User: The target is Cx9C motif-containing protein 4, mitochondrial, from Pezizomycotina.

Target sequence: MGTSVEETVKQDPPCHSKACAIQDCIQKNGYNEAKCQDQIDALYACCELFYKRQGRDARTVSCPKPNLLDLRIKQRKEEKEKGNNGPLYHEPKRR

Starting binder: DYYKILYIMLELVFKHTDKPKAIEYFSKKFIETINEVRNEKDEELKKDYVFEFYQLVYNYINQ

Reply: All structures and binding outcomes here are computed predictions, with no laboratory measurement behind them.

User: What does E24K do? The binder's Glu24, in helix 2, has no lasting contact with the target.

Reply: It is predicted to leave binding about the same. Lys24 doesn't engage the target either, which probably explains why reversing the charge matters so little. The starting design remains the running best.

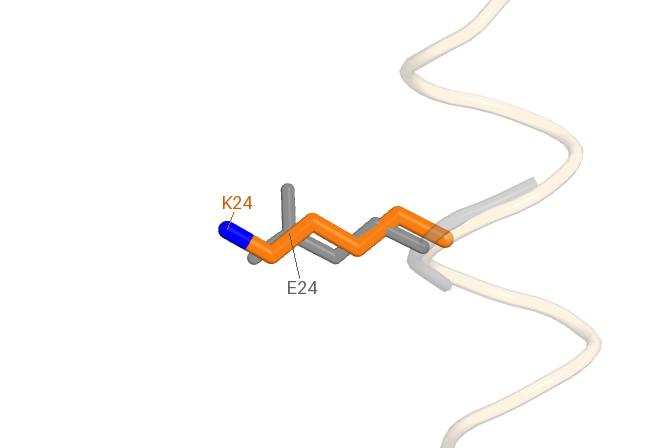
E24K, with no target residue near enough to draw, in the close-up colours of gray for the old side chain, orange for the new and blue for the target. In every panel, a dashed line is a polar contact in that particular model; a bond that most other predictions lack is treated as absent in the text.

User: How about D48W/Q55E/Y58W in helix 3? Asp48 lies against the target's Lys65 and Leu68, forming a salt bridge with the lysine. Gln55 touches the target's Val61 and hydrogen-bonds to the backbone of Val61 and Cys63. Tyr58 has no regular partner.

Reply: This mutant is predicted to bind far worse and is dropped. It cannot be placed reliably, so its contacts are unknown. Tryptophan cannot form Asp48's salt bridge, and glutamate cannot donate hydrogen bonds as glutamine does, but no one substitution can be singled out.

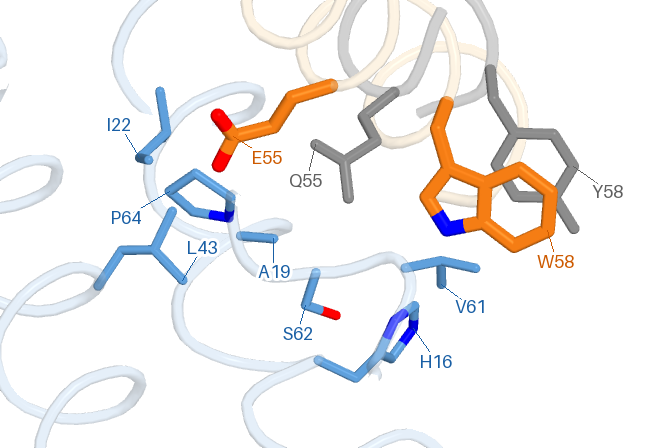
Q55E and Y58W, with target residues including Ala19, Val61, Ser62 and Pro64.

User: And L45I/Q63L? Leu45, in helix 3, rests on the target's Leu68, while Gln63, at the binder's tail, hydrogen-bonds to the target's Gln27.

Reply: The pair is expected to reduce affinity, so the start stays. Its position on the target is uncertain. Leu63 has no polar group for the hydrogen bond, and isoleucine's early branch may fit differently at 45; either could contribute.

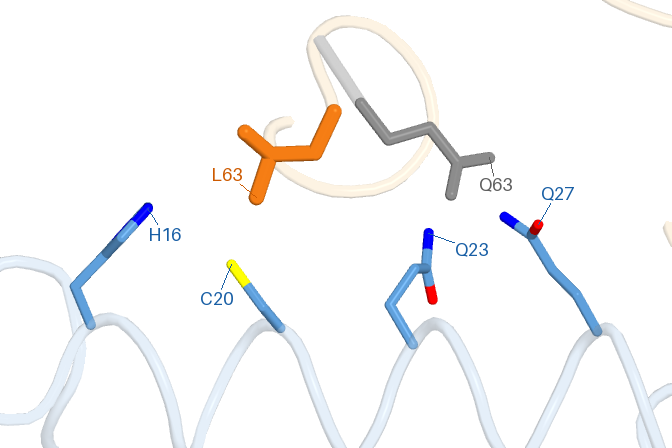
Q63L beside the target's His16, Cys20, Gln23 and Gln27.

User: What about A22M/E36S/Q63E? In helix 2, Ala22 touches the target's Tyr31 and Glu36 forms a salt bridge with its Arg72. Gln63 bonds to its Gln27.

Reply: By the model, this mutant is less likely to bind, and it is set aside. No dependable arrangement emerges. Ser36 gives up the charge pairing, Met22 may crowd the tyrosine, and Glu63 could be repelled by the target's Asp24, though these effects can't be separated.

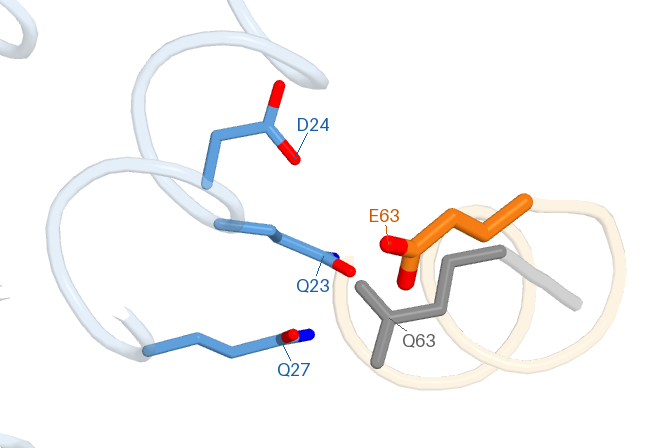
Q63E beside the target's Gln23, Asp24 and Gln27.

User: What if Q63N alone shortens the side chain that bonds to the target's Gln27?

Reply: Expected affinity hardly changes, and the start is retained. Asn63 loses that hydrogen bond and only grazes the target's Cys20, Gln23 and Asp24. The bond therefore seems dispensable, at least when a neutral amide remains.

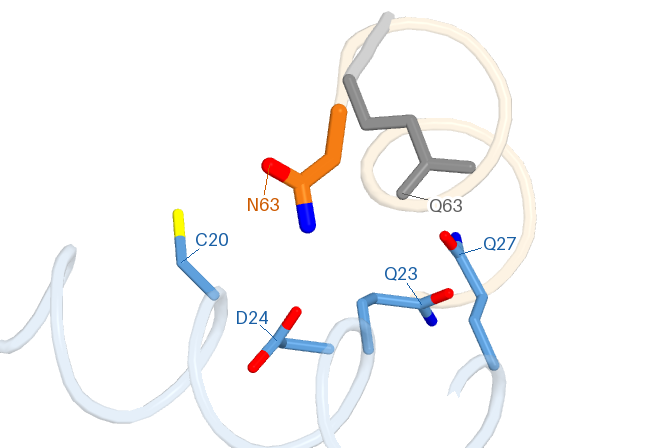
Q63N among the target's Cys20, Gln23, Asp24 and Gln27.

User: What happens with L45D, at the leucine resting on the target's Leu68?

Reply: It is predicted to diminish binding and isn't kept. Asp45 no longer holds a contact with the target. A short, charged side chain is probably a poor partner for leucine, suggesting that this position needs a nonpolar surface.

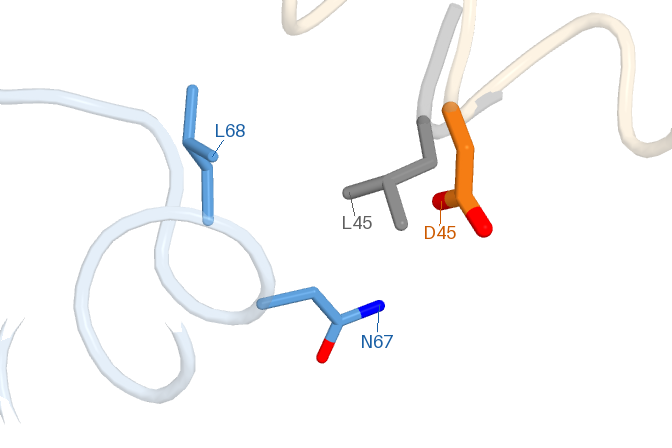
L45D near the target's Asn67 and Leu68.

User: How does K29R/E36I/Q55L fare? Lys29, in helix 2, pairs with the target's Glu33, Glu36 pairs with its Arg72, and Gln55 bonds to its backbone at Val61 and Cys63.

Reply: It is predicted to bind worse than the start and is discarded. The complex is too uncertain to read contacts from. Arginine preserves the charge at 29, but Ile36 and Leu55 cannot make their predecessors' polar interactions, a plausible combined cost.

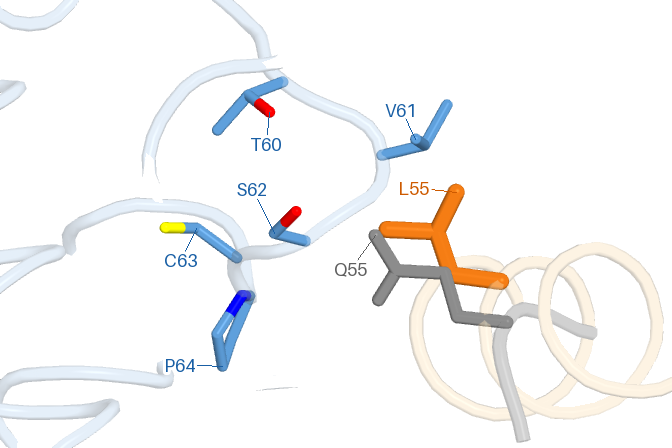
Q55L beside the target's stretch from Thr60 to Pro64.

User: And F51Y/E52I in helix 3? Phe51 leans on the target's Lys65. Glu52 touches its Leu68 and forms a salt bridge with its Arg72.

Reply: These substitutions are expected to reduce affinity sharply, so neither is kept. The model finds no convincing placement. Losing Glu52's negative charge is a plausible cause, but Tyr51's added hydroxyl isn't tested separately.

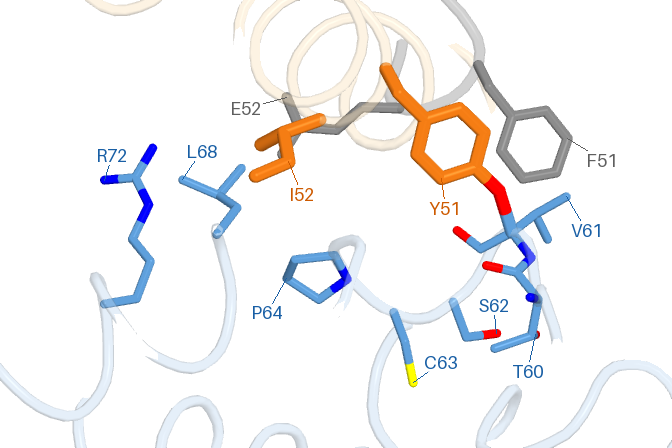
F51Y and E52I, with target residues including Val61, Pro64, Leu68 and Arg72.

User: What about Y25V/Y60L? Tyr25, in helix 2, contacts the target's Tyr31 and Glu33, hydrogen-bonding to the latter. Tyr60, in helix 3, both touches and hydrogen-bonds to that same Tyr31.

Reply: The mutant is much less likely to bind, by the model, leaving the start as the running best. Its docking is unresolved. Both substitutions remove a ring and a hydroxyl, which may strip too much support from around the target's Tyr31.

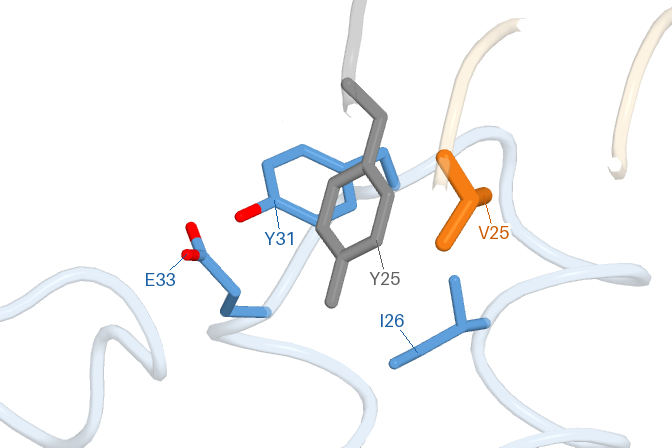
Y25V near the target's Ile26, Tyr31 and Glu33.

User: What does F30M do? Phe30, in helix 2, makes no sustained contact with the target.

Reply: It is predicted to boost binding, and this mutant becomes the running best. Met30 also stays clear of the target, so contacts don't explain the gain. A flexible side chain might let the binder's own helices settle differently, but that is conjecture.

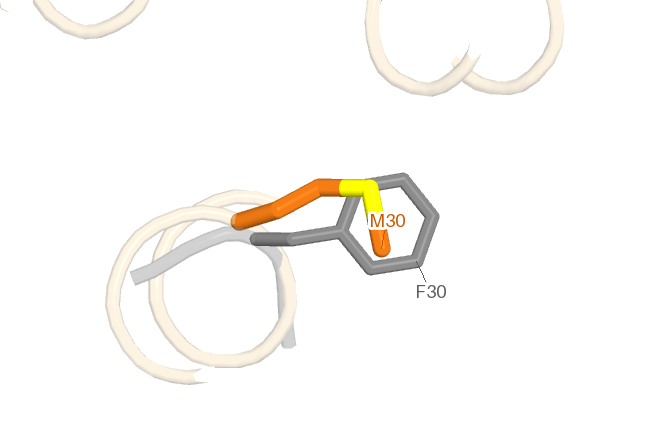
F30M, with no target residue close enough to be shown.

User: On that background, what about E32R/E36P in helix 2? Glu32 just brushes the target's Tyr89, and Glu36 pairs with its Arg72.

Reply: Binding is predicted to be worse, so the running best stands. Neither new residue maintains a target contact. Pro36 removes the salt bridge and may distort the helix, though Arg32 could share the blame.

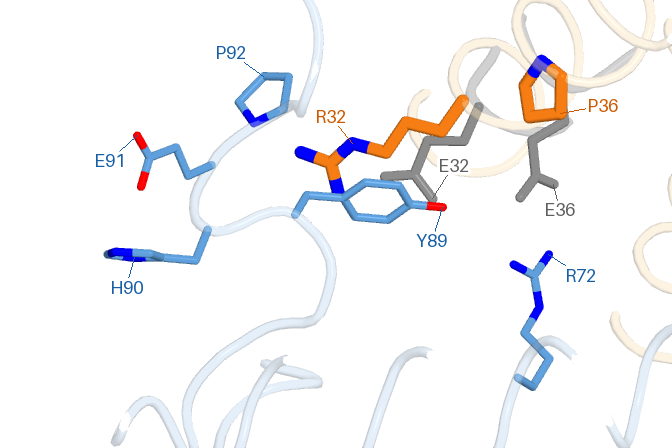
E32R and E36P, with the target's Arg72 and its stretch from Tyr89 to Pro92.

User: And L45M/N59V in helix 3? Leu45 rests on the target's Leu68, while Asn59 only skims its Ala19, Gln23, Val61 and Ser62.

Reply: This pair is expected to enhance affinity and joins F30M in the running best. Met45 keeps the Leu68 contact and reaches the target's Asn67. Val59 nestles against the target's Ala19, Cys20 and Gln23, although the binder's Tyr60 loses a contact with the target's Gln27. Methionine's reach and valine's compact, nonpolar shape may both improve the fit; their shares are unknown.

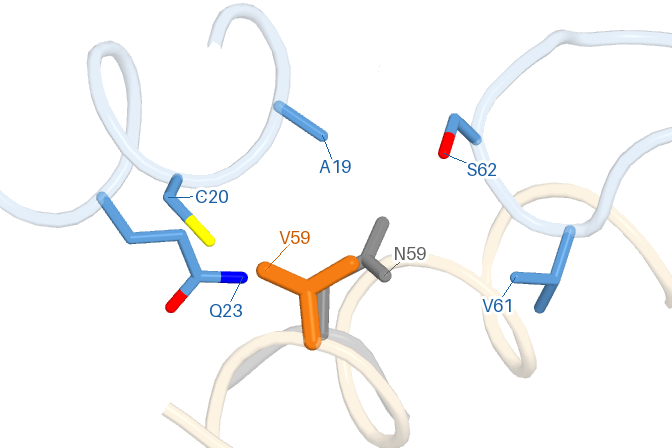
N59V among the target's Ala19, Cys20, Gln23, Val61 and Ser62.

User: What of F26Y/K47E/Y49I? Phe26, in helix 2, lightly touches the target's Gln23. In helix 3, Lys47 has no persistent partner and Tyr49 lies on the target's Leu68.

Reply: The mutant is predicted to bind better, and all three substitutions enter the running best. Tyr26 hydrogen-bonds to the target's Gln23, Ile49 retains the Leu68 contact, and Glu47 stays off the interface. The binder's Tyr60 loses its contact with Gln23. The new hydroxyl is an appealing explanation, but no mutant isolates it.

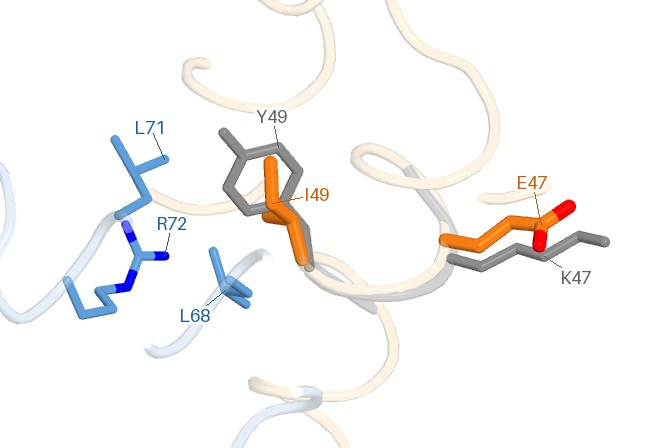
Y49I and K47E, with the target's Leu68, Leu71 and Arg72.

User: How about K29M/L56F? Lys29 forms a salt bridge with the target's Glu33, and Leu56, in helix 3, has a backbone hydrogen bond with its Gln23.

Reply: By the model, this mutant is about as likely to bind as the running best, and it isn't adopted. Met29 merely grazes the target's Glu33 and Arg95. Phe56 keeps the backbone bond and adds contact with the target's Ile22, Gln23 and Ile26. That extra packing may offset the lost salt bridge, or both may matter little.

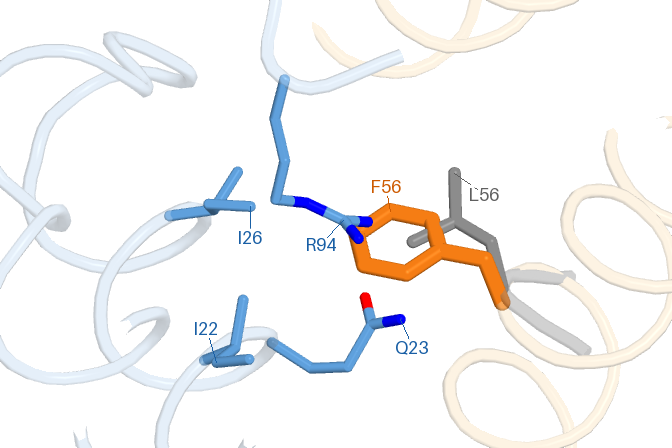
L56F with the target's Ile22, Gln23, Ile26 and Arg94.

User: And E32M/D48Q? Glu32 now has no consistent target contact, while Asp48 sits against the target's Lys65 and Leu68.

Reply: The pair is predicted to diminish binding and is left out. Met32 finds no partner. Gln48 keeps Asp48's contacts and adds a hydrogen bond to the backbone of Leu68, so the contacts don't account for the decline. Removing negative charges from a binder facing the target's Lys65 and Arg72 might.

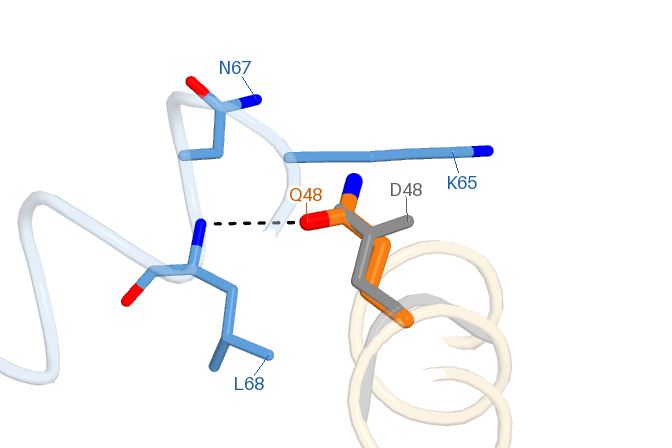
D48Q beside the target's Lys65, Asn67 and Leu68.

User: What about E32G/E36V? Glu32 is unpartnered, and Glu36 pairs with the target's Arg72.

Reply: It is expected to reduce affinity, so the running best is unchanged. Neither Gly32 nor Val36 engages the target. The lost salt bridge probably matters, and both residues also favor a helix less than glutamate does.

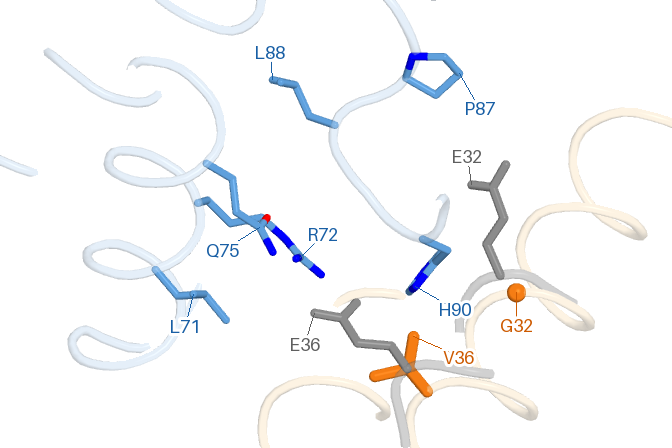
E32G and E36V, with target residues including Leu71, Arg72, Gln75 and His90.

User: Which design is best overall?

Reply: The one carrying F26Y/F30M/L45M/K47E/Y49I/N59V. It is predicted to bind far better than the start, and its interface is modelled with confidence.

Final binder: DYYKILYIMLELVFKHTDKPKAIEYYSKKMIETINEVRNEKDEEMKEDIVFEFYQLVYVYINQ

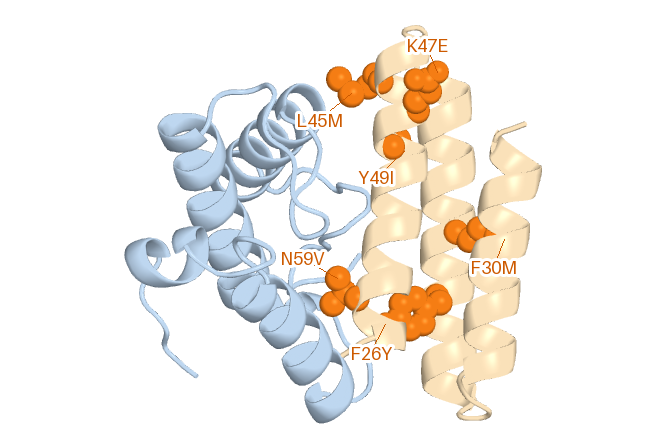
The final complex, with the target in pale blue, the binder in pale orange and side chains that differ from the start as orange spheres.

User: What does this target want from a binder?

Reply: The predictions favor nonpolar contact framed by specific polar partners along binder helices 2 and 3. Around the target's Leu68, they favor hydrophobic side chains such as Met45 and Ile49, with Asp48 and Phe51 against its Lys65. The target's Arg72 pairs with the acidic Glu36 and Glu52. Every mutant replacing either is predicted to bind worse, though each carries other substitutions too.

In the best model, Gln55 supplies an amide for the target's backbone at Val61 and Cys63, and Tyr58 lies against Val61. A compact, nonpolar Val59 meets the target's Ala19 and Cys20, while Tyr26 offers a hydroxyl to its Gln23. The binder's Lys21, Ala22 and aromatic Tyr25 cover the target's Tyr31, with Tyr25 and Lys29 also engaging its Glu33. Met30 is favored despite lying off the interface.

The predictions argue against aspartate at binder position 45 and, less directly, against removing the acids at 32, 36, 48 and 52, replacing Gln55, or shrinking Tyr25 and Tyr60 together. Lysine at 24 and asparagine at 63 appear tolerated, with no expected gain in affinity.